Designing a nanobody against HicA

The target is a HicA protein from Pseudomonadota, and the sequence used here may represent only one domain of it.

Target sequence: MNGAQRKTLERVLSDPVNGNIVWARIESMLKSAGYRVIEGAGASVTFEFAGRRMTLHRPHPGKEALRYRVLAVREFIETAGIKP

The binder is a nanobody (VHH) of 122 residues.

Starting design: QVQLQESGGGLVQPGGSLRLSCSASGSDFSVVLMGWYRQALGKQRELVANITSEGYTRYIDSVKGRFTISRDNAKNMVYLQMNSLKPEDTAVYFCNALVLLGGGRPGIYAYWGQGTQVTVSS

Folding the sequences together gives this model.
């Protein structure tokens, strides 16, 4: 994970929720953090880590994540990486 | 591996103060987020507060204005200053960290402390 990806991670975790983060940056950050990316039909994408999955639709036509995607990613990061 | 160790819990009267501390130790890791969850008897564990390495904070509404989270990045320490304590703050407080591991298994991992009891009672 590089410095820009780490900054993206911290912005996802911070309040107030920033819906203006470019989605591609969130996706790149998740890949660098070891999340598996599974392509679905159309704009559908699934992220997997530690046996848990989250499915979202990539933004279209815009590039920004919007608040609800940022919240979904945040909750997934905070819960999906728990070590047994 | 990363280990979290809490301290600073105890018994205090309503209106009193406590300061919780947590340290993260281990090799080849960096801390992204540290914070505190609490679990009261018979209830689910809930977030209290957390803080990113850049200093962005989150608090649940019931503790805003009374609790302050801070961190020392050089020491991988997080602190929770708890003022104006109420009986409803009674719980086991768990340190939590989101950690980037390096080496052979890179990724974001969540670690938990063993918990420290905070009791607010006359």
């Amino acid at each position: 994970m590089n410095g820009a990806q780490r900054k993206t991670l911290e912005r996802v975790l911070s309040d107030p929720v920033n819906g203006n983060i470019v989605w591609a940056r969130i996706e790149s950050m998740l890949k660098s953090a070891g999340y598996r990316v599974i392509e679905g039909a159309g704009a559908s994408v699934t992220f997997e880590f530690a046996g848990r999955r989250m499915t979202l639709h990539r933004p279209h036509p815009g590039k920004e994540a919007l608040r609800y995607r940022v919240l979904a990613v945040r909750e997934f990061i905070e819960t999906a990486g728990i070590k047994p | 591996q990363v280990q979290l160790q809490e301290s600073g819990g105890g018994l205090v009267q309503p209106g009193g103060s406590l300061r919780l501390s947590c340290s993260a130790s281990g090799s080849d890791f960096s801390v992204v987020l540290m914070g505190w969850y609490r679990q009261a008897l018979g209830k689910q564990r809930e977030l209290v507060a957390n803080i990113t390495s850049e200093g962005y904070t989150r608090y649940i509404d019931s503790v805003k204005g009374r609790f302050t989270i801070s961190r020392d990045n050089a020491k991988n320490m997080v602190y929770l200053q708890m003022n104006s304590l109420k009986p409803e703050d009674t719980a086991v407080y768990f340190c939590n960290a989101l950690v980037l591991l390096g080496g052979g298994r890179p990724g974001i991992y969540a670690y938990w402390g063993q918990g420290t009891q905070v009791t607010v009672s006359s």

Numbering runs sequentially along each chain, without an antibody scheme. The site on HicA is largely helical. It combines the nonpolar L9, L13, A33 and I77 with the charged R6, E10, R74 and E78, and takes in F49 from a strand and loop residues such as M1, S14, D15 and G81.

All structures and effects described here are computed, and none has been confirmed by experiment. Each round makes one edit to the best design so far, the incumbent, and is judged against it.

Round 1. The edit is Y56S in CDR2, where the tyrosine rests against the target's S14. With Y56S present, predicted binding improves. The serine still touches S14 and now hydrogen bonds to it, so a small polar group probably suits this loop better than a ring. Nearby, the binder's S53 loses its hydrogen bond to the target's E10, but the binder's E54 no longer crowds the like charge of E10, which may also help. The Y56S design becomes the incumbent.

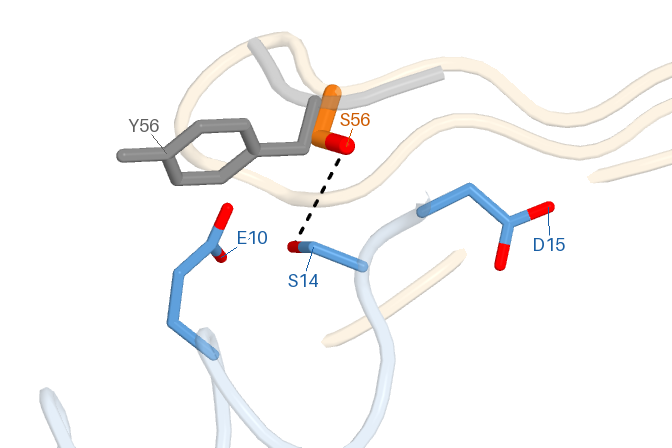
Y56S beside the target's E10, S14 and D15, with the old side chain gray, the new one orange and target residues blue. Throughout, dashed lines are the polar contacts of just the one model drawn; a bond that most other predictions lack is treated as absent in the text.

Round 2. L100P alters a CDR3 leucine that lies against the target's M1. In this variant, the modelled association is far weaker than in the incumbent. Proline only grazes M1 and L9, and the binder's T52 loses its hydrogen bond to the target's E10. The likely costs are the loss of leucine's nonpolar reach and a new constraint on the loop backbone. L100 stays.

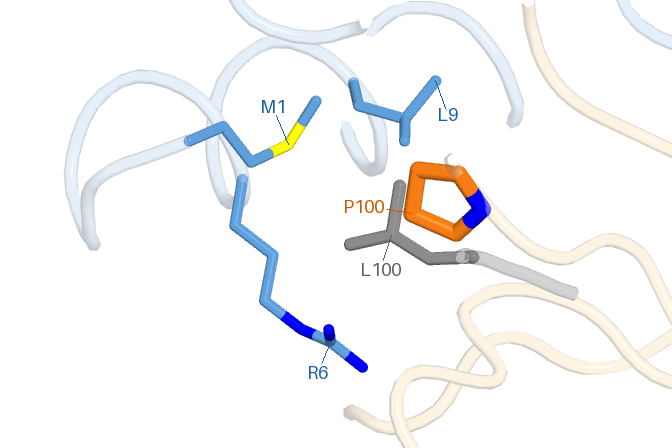
L100P with the target's M1, R6 and L9.

Round 3. N50R replaces a CDR2 asparagine that only brushes the target's E78. Predicted engagement of the target wanes. The arginine forms salt bridges with D15 and E78 and a hydrogen bond to the backbone of L13, but it also approaches the target's positive R74, and the binder's R58 loses its own bridge to E78. The new arginine seems to compete with the existing one for the same acid. The edit is dropped.

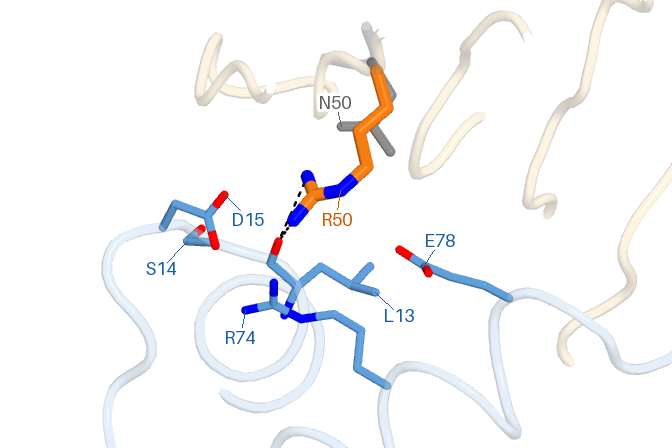
N50R with the target's L13, S14, D15, R74 and E78.

Round 4. A110L changes a CDR3 alanine that touches the target's I82 and makes a backbone-to-backbone hydrogen bond with G81. The edit is predicted to be about neutral for binding. Leucine keeps the I82 contact and loses the hydrogen bond, while the binder's S56 gains one to the backbone of the target's D15. These changes may roughly cancel, and the incumbent stands.

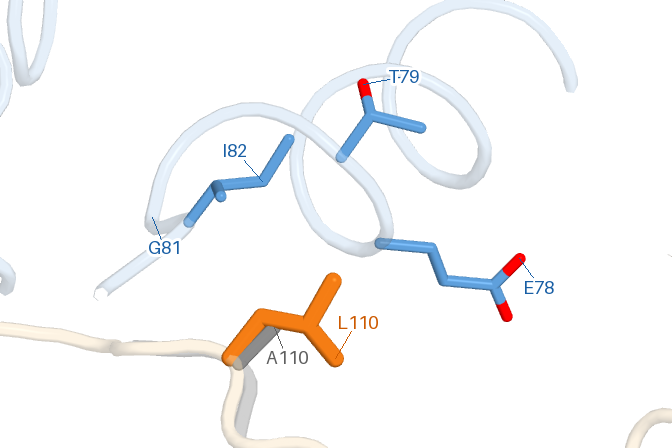
A110L with the target's E78, T79, G81 and I82.

Round 5. R58Y changes the CDR2 arginine that lies against the target's D15 and R74 and forms a salt bridge with E78. The variant's computed binding is far worse than the incumbent's. Tyrosine retains only the D15 contact, and the binder's T52 and S56 lose contacts with the target's E10 and S14, respectively. Removing the positive charge should relieve repulsion from R74, so the bridge to E78 is apparently worth more than that repulsion costs. R58 is kept.

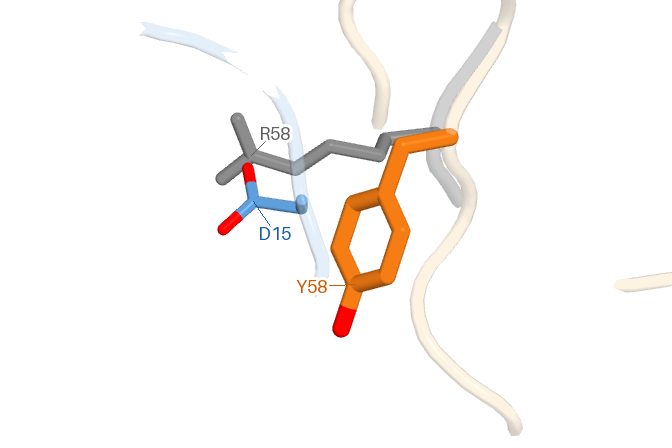
R58Y near the target's D15, with the old binder superimposed on the new pose.

Round 6. G107P replaces a CDR3 glycine that makes only glancing contact with the target's A33 and F49. Under G107P, predicted binding is worse. Proline settles against F49 and I82, but other CDR3 contacts go: L100 leaves the target's M1, I108 leaves L9 and Y109 leaves F49. The rigid ring probably reshapes the loop at its neighbours' expense, and it is not retained.

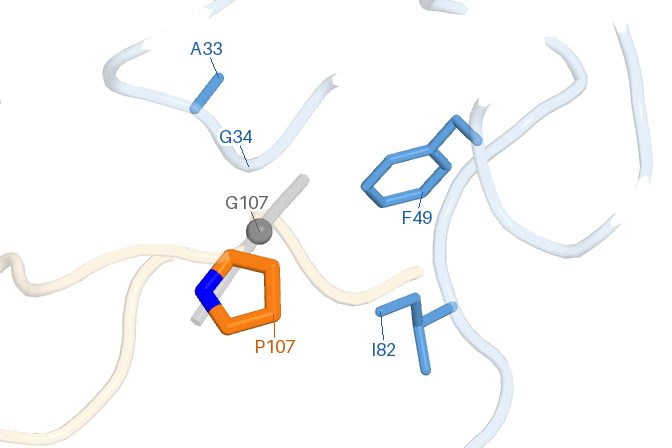
G107P with the target's A33, G34, F49 and I82.

Round 7. The edit is V32F in CDR1, where the valine sits against the target's L9. With phenylalanine here, modelled binding is sharply diminished. The ring reaches R6, L9 and E10, while the binder's T52 loses its close packing with E10 and the binder's E54 comes near that acid again. I suspect the ring is too bulky for this spot and disturbs the neighbouring CDR2. The incumbent is unchanged.

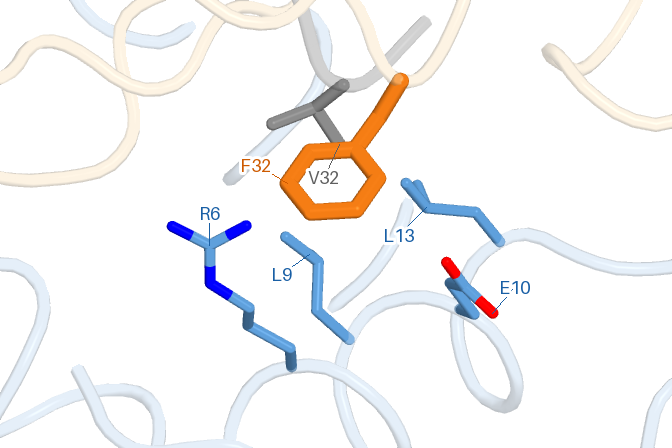
V32F with the target's R6, L9, E10 and L13.

Round 8. L98M alters a CDR3 leucine in contact with the target's I77 and E78. In this variant, the predicted association is much weaker than in the incumbent. Methionine keeps E78 but trades I77 for L13, and the binder's S56 stops packing against the target's S14. New hydrogen bonds from the binder's S53 to R6 and E10 do not compensate. Both side chains are nonpolar, so leucine's branched shape may be what matters against I77. L98 stays.

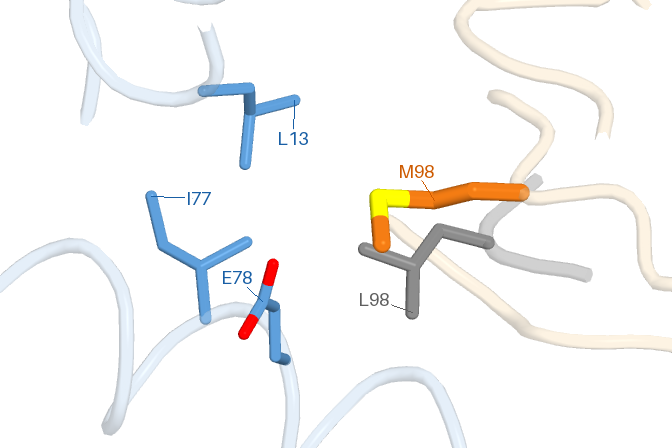
L98M with the target's L13, I77 and E78.

Round 9. G107T returns to the glycine at the fringe of the target's A33 and F49. Computed engagement falls off. Threonine contacts F49 and the binder's I108 gains a backbone hydrogen bond with A33, but the binder's A110 loses the target's I82. As with proline, the loop may need a backbone shape that glycine adopts more easily. The edit is set aside.

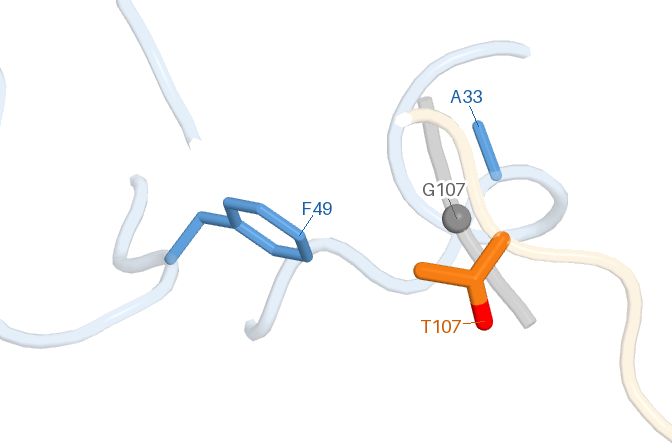
G107T with the target's A33 and F49.

Round 10. I108N changes the CDR3 isoleucine that nestles among the target's L9, A33 and I77. The edit is predicted to be unfavorable for binding. Asparagine leaves all three and merely skims F49, and the whole pose shifts. The binder's V32 moves from L9 to M1, and its Y37 picks up the target's I82 and the backbone of E78. A polar amide is a poor match for this nonpolar patch, which the isoleucine probably uses as an anchor. I108 is kept.

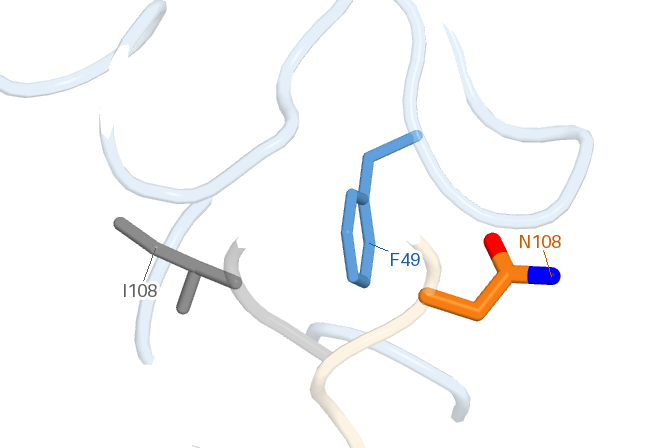
I108N near the target's F49, with the old binder superimposed on the new pose.

Round 11. N50E revisits the asparagine lying just within reach of the target's E78. The variant's predicted binding is far poorer than the incumbent's. The glutamate puts a negative charge beside E78, and the binder's E54 also moves close to the target's E10. Repulsion is the likely explanation. Since arginine also lost ground, position 50 seems better served by its short, neutral asparagine, which stays.

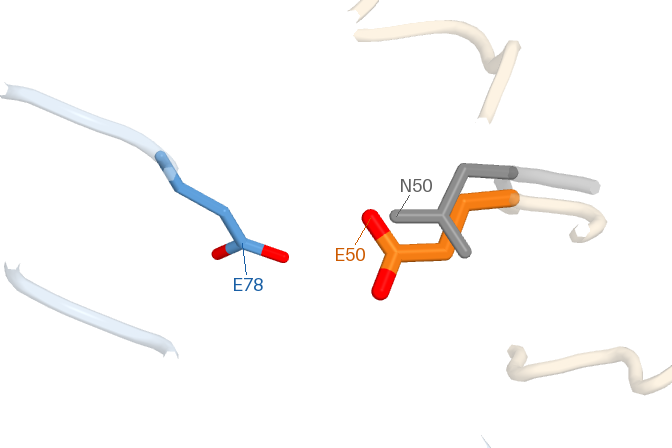
N50E with the target's E78.

Round 12. G107F puts an aromatic ring on the glycine that skirts the target's A33 and F49. Under this edit, modelled binding is worse. The phenylalanine hardly meets A33 and G34, so it adds bulk with little packing. Three quite different replacements have now fallen short, which points to glycine's small size or backbone freedom as the useful property. G107 remains.

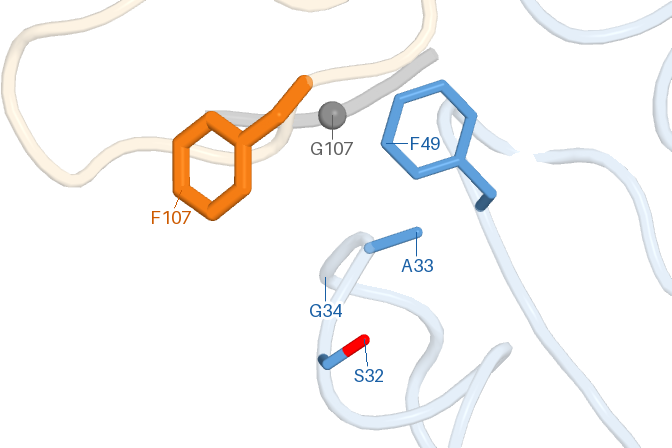
G107F with the target's S32, A33, G34 and F49.

Round 13. L100E makes an acid of the leucine resting on the target's M1. With L100E present, predicted binding is greatly diminished. The glutamate keeps M1 and adds a salt bridge to R6, and the binder's S56 gains a hydrogen bond to the target's E10, so the contacts do not explain the loss. Perhaps stripping water from a carboxylate costs more here than the bridge returns. The leucine is retained.

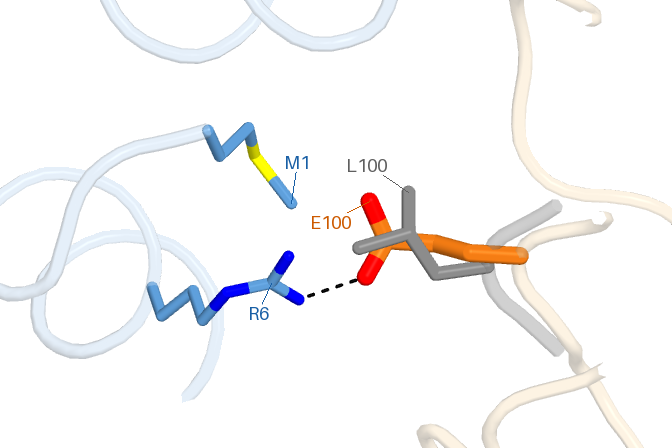
L100E with the target's M1 and R6.

Round 14. A110F replaces the alanine that touches the target's I82 and hydrogen bonds to the backbone of G81. In this variant, the computed association is weaker than in the incumbent. The ring lies against E78 and G81, but both original interactions go, and the binder's T52 loses its hold on the target's E10. Accommodating the ring may tilt the binder slightly away from those contacts. The edit is not kept.

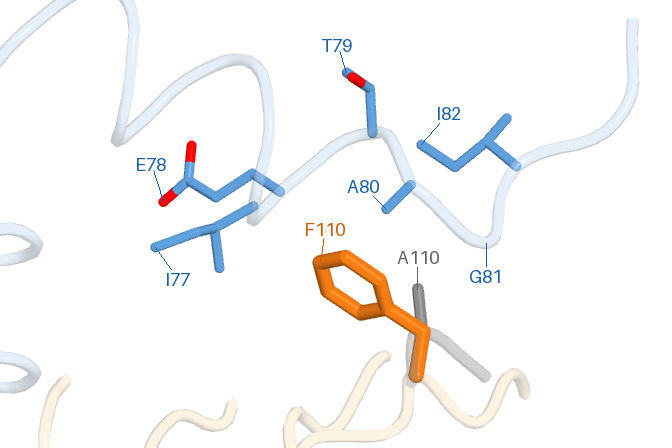
A110F with the target's residues I77 through I82.

Round 15. V32P changes the CDR1 valine that lies on the target's L9. Predicted engagement of the target intensifies. Proline preserves that contact, while the binder's L33 gains the target's L13 and its L100 gains L9. The L33 contact has also appeared in losing variants, so it is unlikely to be the whole explanation. Unlike phenylalanine, proline is compact, and it may hold CDR1 in a shape that fits the helix. V32P joins Y56S in the incumbent.

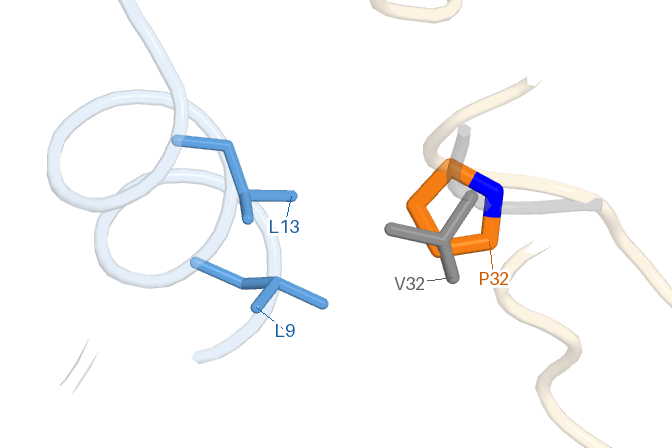
V32P with the target's L9 and L13.

Round 16. S30D replaces a CDR1 serine that, in the incumbent, scarcely reaches the target's R6. The edit is predicted to be favorable for binding. Aspartate lies against R6 and forms a salt bridge with it, and the binder's P32 and S53 also engage that arginine. The binder's L98 and L100 give up L13 and L9, respectively. Glutamate at 100 bridged the same arginine and fared poorly, so the advantage probably lies in supplying the charge from an already polar position, without sacrificing a leucine. S30D is carried forward.

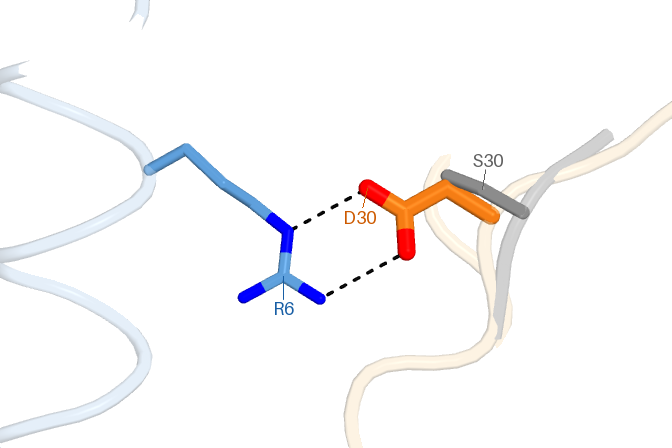
S30D with the target's R6.

Round 17. A110F is tried on the current incumbent, where the alanine only lightly touches the target's E78, A80, G81 and K83. The variant's predicted binding is about equal to the incumbent's. Phenylalanine rests on E78, its backbone hydrogen bonds with G81, and the binder's Y111 gains the target's K83. Unlike in round 14, the alanine has no firm contacts to lose, which may explain why the same edit is now tolerated. With no clear gain, A110 stays.

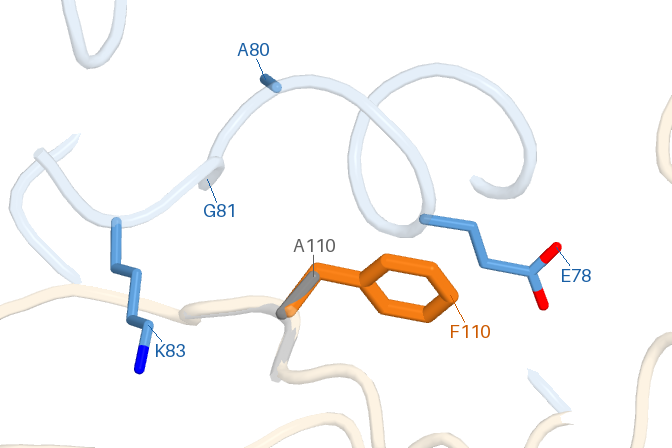
A110F with the target's E78, A80, G81 and K83.

The best design is the one from round 16, carrying S30D, V32P and Y56S. It is predicted to bind far better than the starting design, and its interface is modelled with confidence.

Final design: QVQLQESGGGLVQPGGSLRLSCSASGSDFDVPLMGWYRQALGKQRELVANITSEGSTRYIDSVKGRFTISRDNAKNMVYLQMNSLKPEDTAVYFCNALVLLGGGRPGIYAYWGQGTQVTVSS

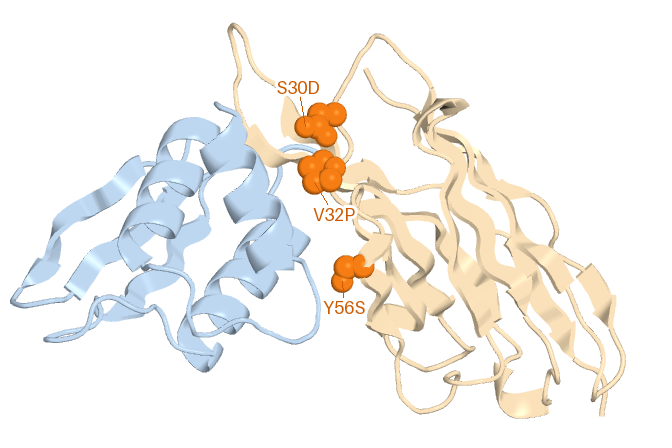
The final complex, with the target pale blue, the binder pale orange and the side chains that differ from the start shown as orange spheres.

For this target, the predictions favor branched nonpolar side chains in CDR3: I108 against the target's L9, A33 and I77, L98 against I77 and E78, and L100 against M1. They also favor glycine at binder position 107, whose backbone hydrogen bonds to the target's A33 in the final model. In CDR1, compact proline at 32 suits the target's L9, and aspartate at 30 pairs with R6. In CDR2, R58 supplies the salt bridge to the target's E78, serine at 56 suits the S14 and D15 loop, and T52, which was never edited, hydrogen bonds to E10.

The predictions argue against a large ring at binder position 32, either charge at 50, and tyrosine in place of R58. They also disfavor methionine at 98, proline or an acid at 100, and a polar amide at 108, while extra bulk at 110 is neutral at best. Several losing edits made new contacts or salt bridges, so the safer additions appear to be those that leave the nonpolar anchors and the R58 bridge in place.